# Mutating a minibinder against the thioesterase THEM4

Target, acyl-coenzyme A thioesterase THEM4 from Acidobacteriota: MATKTPARRRHAHGHDTHKIKMPKNTCFGCGKDNPDGMKLKFFIDEEQQQTVCHFRLTQKYQGPPGHAHGGIIATILDEAMGKVNKLRHVIALTKTMNVEYLKPVPLKQRLTAVGYEKSVEGRKHLNAAEIRNEAGEVLARCEGLFIAVDAEAMFKKYVR

Starting minibinder, 63 residues: MHFSEEELRELEREAEELPPEERAFLAEATRIARRIRAARSSSARRRAKIEFIDHLSDNLQFI

Predicted structure:
């Protein structure tokens, strides 16, 4: 069993109090530091209680000819819903997703992903998301159940 | 959410020994945790707890 042992994990480093460096974000969906990732940029709209991403998909995300792979669509929807948890200031993990593929999602066209909350019961956060084209048509949508984690416990295990 | 003074001192000690990238993250998390402990009202404590969770959320990817 791993225990907290400062000496085993410690390096001598200079400390720069004027500059705070954050860990790299290599998430496949939204990580800015993942060279092979999608680099989706979501904005949190506090007034509308929504998460919003405007994006286009390049050829490398193709499933059917000229259109996005269903797994890529699911990734976008999962990201949109997951960012909703920031509105509640919780960290939560995806437990289940139900994706509906309503119309083909085209490559190389402007698309918008929107996420929003449906309900919260204890640790259970039911969120939803959709992908819309410029005309406002819903091309795909999703409902997902997220389970909130104990942020303090998670953090304490991180530093053990 | 409760951090004892001993836990906070341990976190500060660990942060000083980490690589720069990890040190910044842990140092900021610890700073916020100290504000949670020192809060003199329930509203100040709540705001600090939110800041703590947001810091973790913005800097840790769990899926």
């Amino acid at each position: 069993m791993a225990t907290k042992t400062p000496a085993r994990r410690r390096h001598a480093h200079g400390h720069d109090t004027h500059k705070i460096k954050m860990p790299k974000n290599t998430c496949f969906g939204c990580g800015k530091d993942n060279p092979d990732g999608m680099k989706l940029k979501f904005f949190i709209d506090e007034e509308q209680q929504q998460t919003v991403c405007h994006f286009r998909l390049t050829q490398k995300y193709q499933g059917p000819p000229g259109h996005a792979h269903g797994g890529i669509i699911a990734t976008i929807l999962d990201e949109a819903m997951g960012k909703v948890n920031k509105l509640r200031h919780v960290i939560a993990l995806t437990k289940t997703m139900n994706v509906e593929y309503l119309k083909p999602v085209p490559l190389k066209q402007r698309l918008t992903a929107v996420g929003y909350e449906k309900s919260v019961e204890g640790r259970k956060h039911l969120n939803a998301a959709e992908i819309r084209n410029e005309a406002g048509e819903v091309l795909a949508r999703c409902e997902g159940l997220f389970i909130a984690v104990d942020a303090e416990a998670m953090f304490k295990k991180y530093v053990r | 959410m409760h951090f004892s003074e001993e836990e906070l001192r341990e976190l500060e000690r660990e942060a000083e020994e980490l690589p720069p990238e990890e040190r910044a993250f842990l140092a900021e998390a610890t700073r916020i945790a100290r504000r949670i402990r020192a809060a003199r009202s329930s509203s100040a404590r709540r705001r600090a707890k939110i800041e703590f969770i947001d810091h973790l959320s913005d800097n840790l990817q769990f899926i």

The binder's three helices gather around a hydrophobic patch formed by target F155, A151 and I91. Target K156, K86 and H89 offer polar partners at its rim, and the loop around target P23 lies alongside. All structures and binding effects here come from computation, not experiment. Each step mutates the working design, the best one so far.

## Step 1

Q: What do I53V and Q61G do?

A: They are predicted to be harmless but bring no gain, so they are not kept. The smaller valine still meets target V90 and I91 and adds H89, while glycine gives up most of the packing against target N25 and C27.

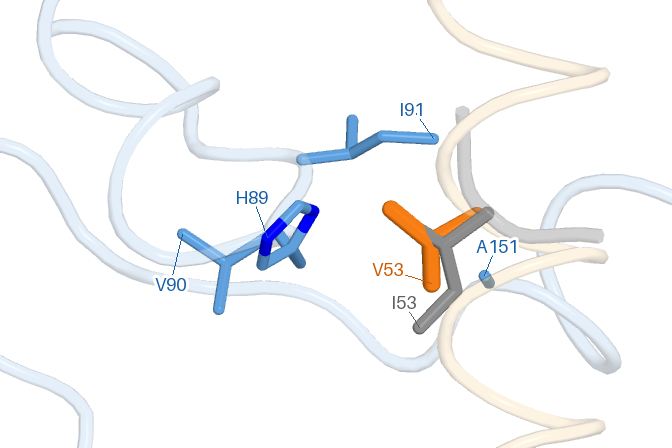
I53V beside target H89, V90 and I91, with the old side chain gray, the new one orange and target residues blue. Here and below, any dashes link polar atoms that lie close in one sampled model; the discussion ignores those that don't recur across predictions.

## Step 2

Q: How do E7D, E14D, A24V and F25Y fare?

A: The modelled interface deteriorates, and the set is dropped. Binder D7 preserves the salt bridge to target K156, but V24 moves from target I20 to K21, and Y25 loses target Y158. Binder position 14 has little contact either way. No single cause is isolated.

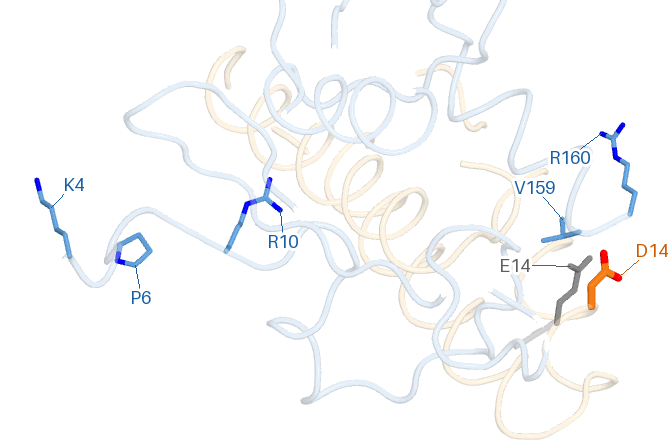
E14D with target K4, R10 and V159.

## Step 3

Q: What follows from M1K, F3D, R23A and N59I?

A: They are expected to reduce affinity sharply and are discarded. The variant cannot be placed reliably on the target. Binder F3 normally rests against target E152, F155 and K156, and R23 hydrogen-bonds to the backbone of target G14, so losing the ring or the bond may contribute.

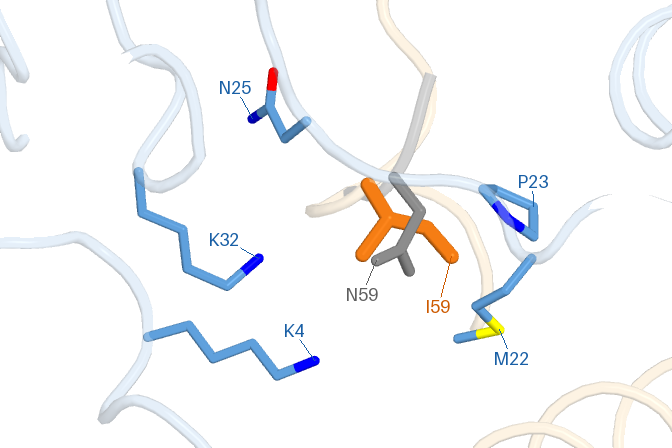
N59I with target M22, P23 and N25.

## Step 4

Q: What about F52V, D54L, F62W and I63E?

A: This is a far poorer predicted binder, with no dependable binding mode, and it is set aside. Valine shrinks a side chain that covers target F155, and leucine cannot make aspartate's hydrogen bond to target H89. Tryptophan might also crowd target I91 and M154.

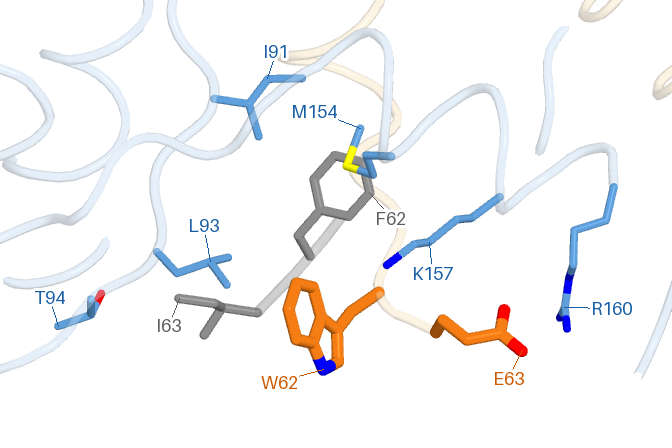
F62W and I63E, overlaid on the working design's pose, near target I91, T94 and M154.

## Step 5

Q: What does N59S do alone?

A: It is predicted to be harmful, so N59 stays. Asparagine leans on target P23, whereas the shorter serine finds no lasting partner. The binder also shifts, losing the side-chain hydrogen bond from its S57 to target K86.

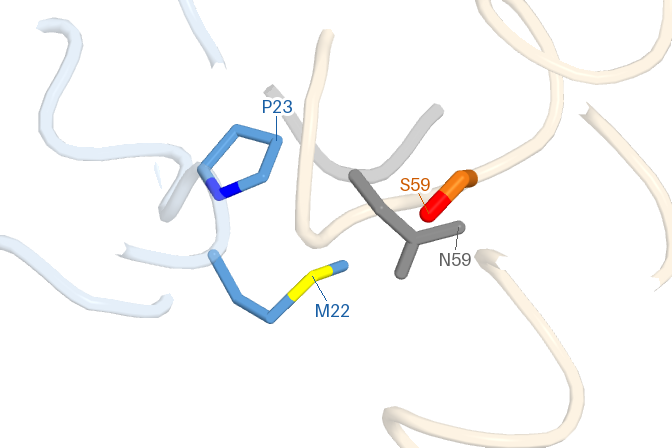
N59S beside target M22 and P23.

## Step 6

Q: How does the binder respond to E22P with I53V?

A: The pair is predicted to destabilize the complex and is not retained. Binder E22 only grazes target Y158, and the variant's placement is uncertain, so contacts explain little. Proline restricts the backbone and might alter the start of helix 2.

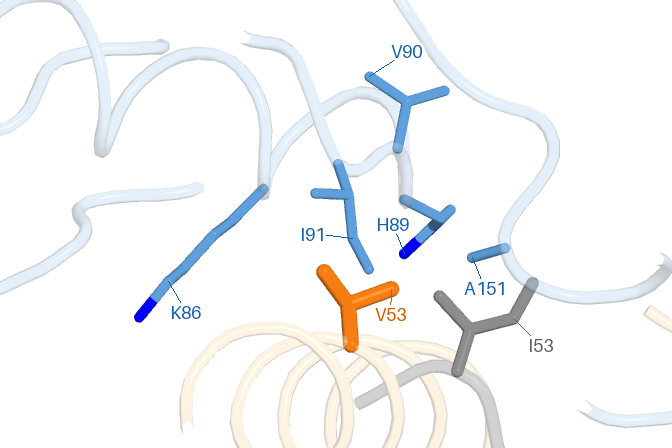
I53V among target K86, H89, V90 and I91.

## Step 7

Q: What happens with L56W and D58E?

A: A large drop in affinity is expected, and both are dropped. Binder L56 nestles among target I91, A151 and F155, where tryptophan may not fit. Glutamate keeps the charge that pairs with target K86 but lengthens its reach. No reliable structure emerges to show either effect.

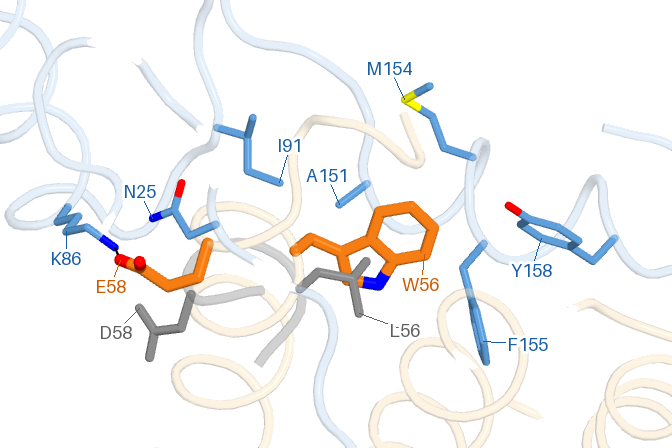
L56W and D58E with target K86, I91, A151 and F155.

## Step 8

Q: What do P20A, E21W, R23K and D54N bring?

A: They yield a poorer predicted binder of uncertain orientation, and the working design stands. Binder P20 and R23 ordinarily touch target H13, and D54 hydrogen-bonds to target H89, so two separate edges may be disturbed.

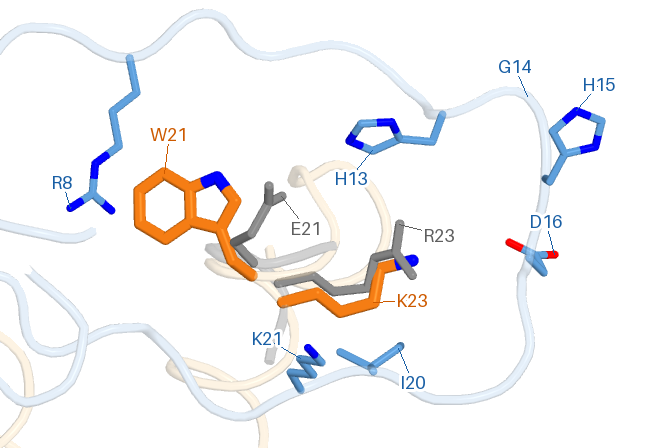
E21W and R23K near target H13, G14 and K21.

## Step 9

Q: What is the effect of L56M?

A: It is predicted to destabilize the complex severely, so leucine remains. Methionine is also hydrophobic, yet no convincing bound arrangement results. The surface formed by target I91, A151 and F155 probably suits leucine's compact, branched shape better than a long, flexible chain.

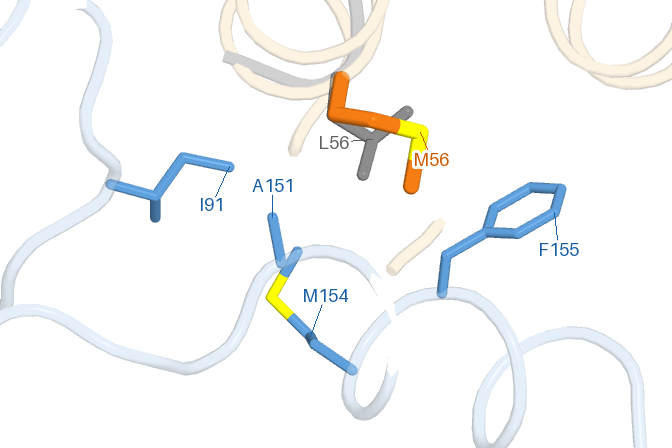
L56M, overlaid on the working design's pose, against target I91, A151 and F155.

## Step 10

Q: How do E21R and I53V perform together?

A: The modelled interface improves, and this becomes the working design. Where binder E21 hardly reaches the target, R21 lies against target M22 and P23, hydrogen-bonds to the P23 backbone and forms a salt bridge with D33. Arginine's length and positive charge seem to suit this loop. Binder V53 meets target K86, H89 and I91, while D54 loses its hydrogen bond to target H89. Neither mutation is tested alone.

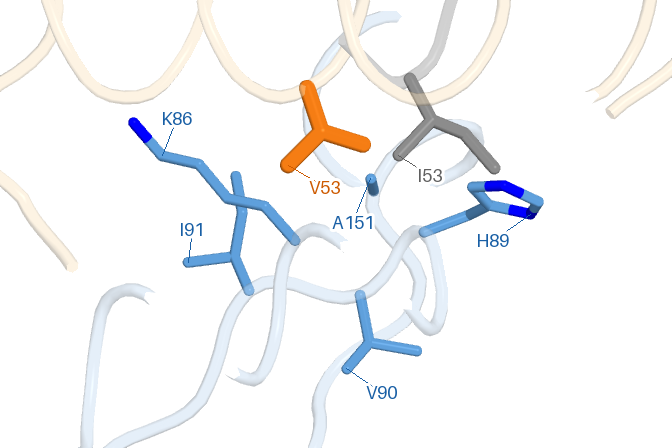
I53V with target K86, H89 and I91.

## Step 11

Q: What comes of E17R, L18A, L56A and N59S?

A: They are predicted to be very harmful and are rejected, with no trustworthy complex to inspect. The alanines trim leucines that touch target I20, A151 and F155, and arginine puts a like charge near target R9. Binder N59 also hydrogen-bonds to target K32 in the working design. Any of these could matter.

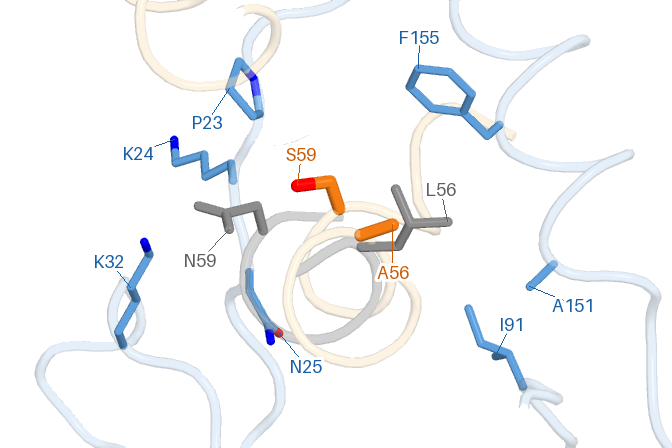
N59S and L56A, overlaid on the working design's pose, near target K24, K32, A151 and F155.

## Step 12

Q: What does E7R do?

A: It is expected to reduce affinity greatly, so E7 is retained. Glutamate forms a salt bridge with target K156. Reversing the charge probably turns attraction into repulsion, and the binder no longer has a well-defined position.

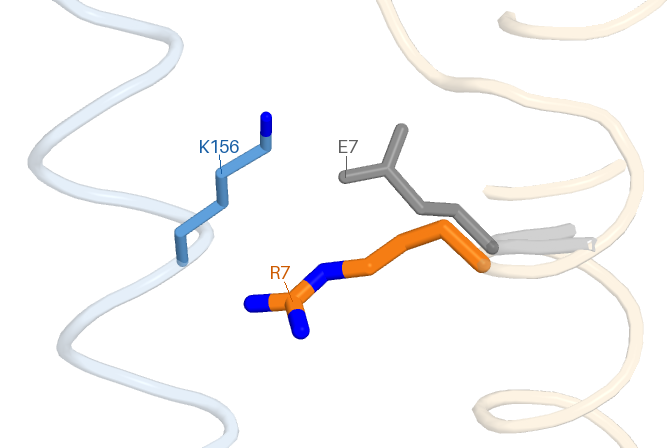
E7R, overlaid on the working design's pose, beside target K156.

## Step 13

Q: How does E22P fare by itself?

A: The result is a much poorer predicted binder, which is not kept. Binder E22 now rests on target M22 and P23. Proline may disturb that fit or the local backbone in this setting, though the variant's structure is too uncertain to tell.

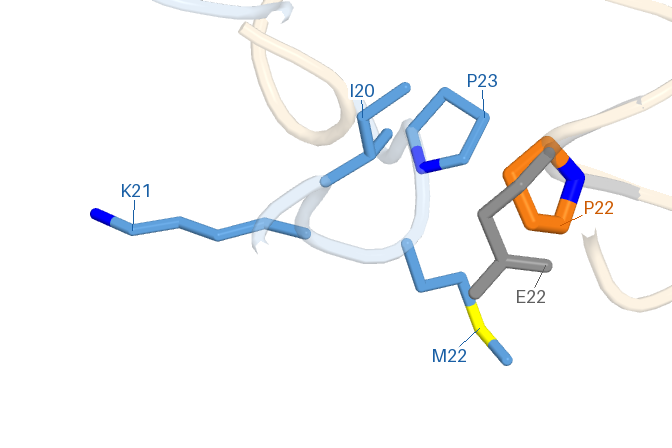
E22P, overlaid on the working design's pose, near target M22 and P23.

## Step 14

Q: What does N59S do in the current working design?

A: It is predicted to destabilize the complex strongly and is discarded. Binder N59 makes a backbone hydrogen bond with target K24 and a side-chain one with K32. Serine may be too short for the latter, and no clear binding mode survives.

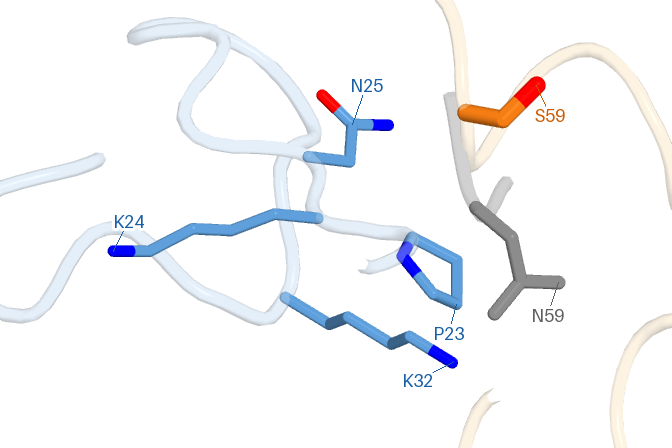
N59S, overlaid on the working design's pose, with target K24 and K32.

## Step 15

Q: What about I50V and L60M?

A: The modelled interface deteriorates, so neither is carried forward. Binder position 50 trades target E46 and L87 for H89, and position 60 trades target P23 for F155 while keeping Y158. Binder R21 also loses its hydrogen bond to target P23, suggesting a looser hold on that loop.

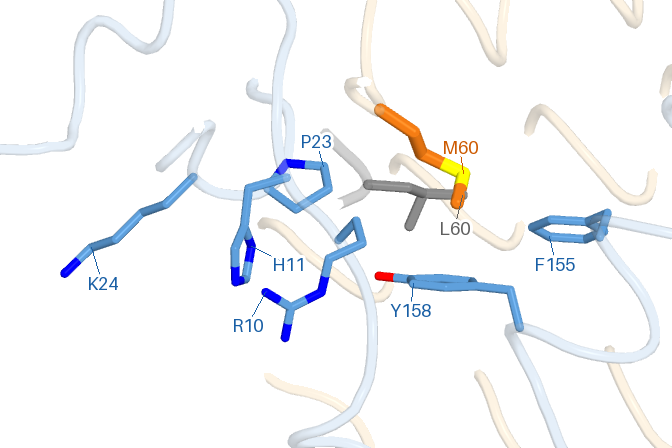
L60M among target P23, F155 and Y158.

## Step 16

Q: What results from L11Y, E22P, I50N and I63N?

A: Together they are expected to enhance affinity, and all enter the working design. Binder Y11 keeps leucine's contacts with target F155 and V159, and P22 touches target M22. Binder N50 moves to target H89, N63 swaps packing on target L93 for a hydrogen bond to T94, and binder D54 regains its bond to target H89. Credit cannot be divided, but the other mutations apparently accommodate or offset the proline.

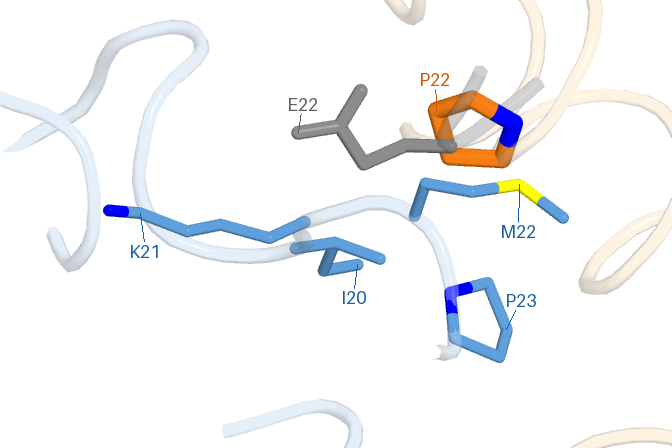
E22P beside target I20, M22 and P23.

## Step 17

Q: What does N59S do on this background?

A: It is predicted to be helpful and is kept. Binder N59 now only brushes target P23 and K24, so there is probably little to lose, unlike in steps 5 and 14. Serine makes scant contact too. The gain may come from a shift that brings binder F25 onto target M22 and binder Q61 onto target P23.

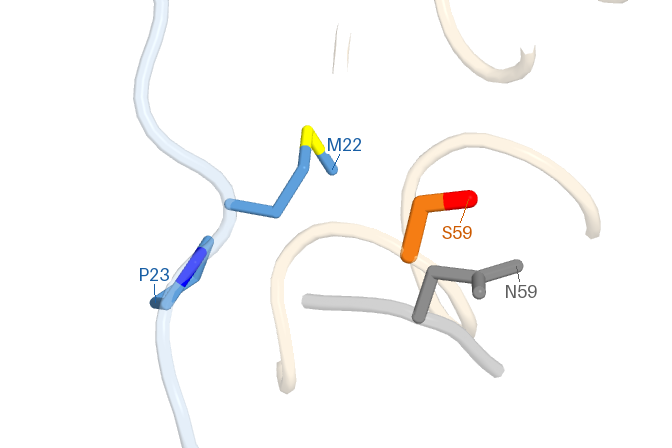
N59S with target M22 and P23.

## Step 18

Q: How do F52Y and D54F fare?

A: They are predicted to be very harmful and are dropped, leaving no credible docked structure. Tyrosine adds a polar hydroxyl near target F155, and phenylalanine cannot make aspartate's hydrogen bond to target H89. Either could be responsible.

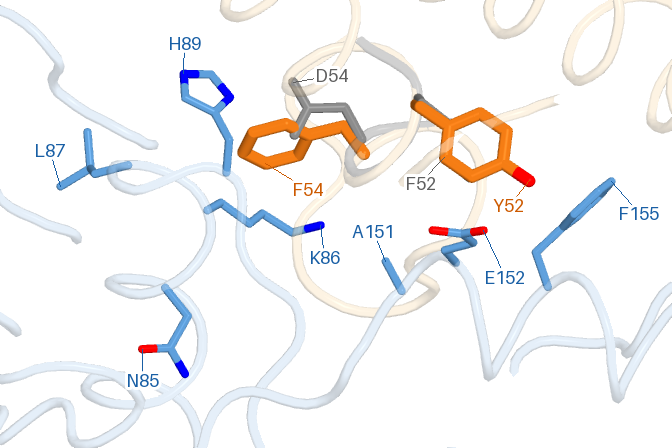
D54F and F52Y, overlaid on the working design's pose, near target H89 and F155.

## The final design

The design from step 17 is the best overall, a far better predicted binder than the start. It carries L11Y, E21R, E22P, I50N, I53V, N59S and I63N.

Final sequence: MHFSEEELREYEREAEELPPRPRAFLAEATRIARRIRAARSSSARRRAKNEFVDHLSDSLQFN

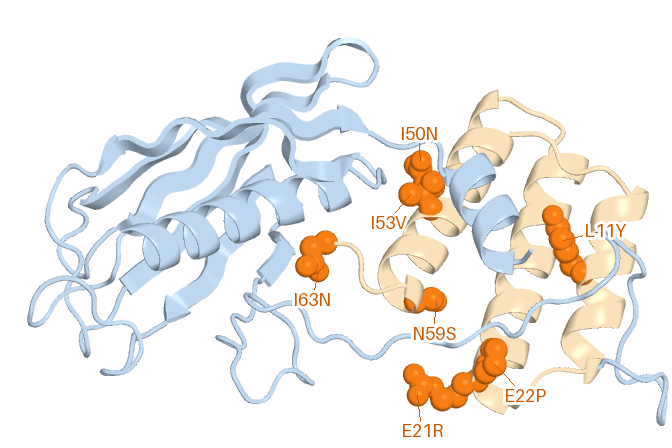
The final complex, with the target pale blue, the binder pale orange and side chains that differ from the start as orange spheres.

## What this target wants

The predictions favor a close hydrophobic fit around target F155, supplied by binder F3, Y11, F25, L26, A29, F52 and L56. Leucine is preferred at 56, where even methionine is costly. At the rim, they favor an acid at binder position 7 facing target K156. Binder D54 pairs with target H89, and binder S57 and D58 with target K86, though these are never tested singly. Binder R21, P22, F25 and Q61 hold the target loop from M22 to N25.

The predictions argue against reversing the charge at binder position 7 or reshaping L56. Less directly, they disfavor replacing binder F3, F52 or D54. Binder positions 22 and 59 depend on context: asparagine is favored at 59 while it engages the target loop, and serine once those contacts have faded.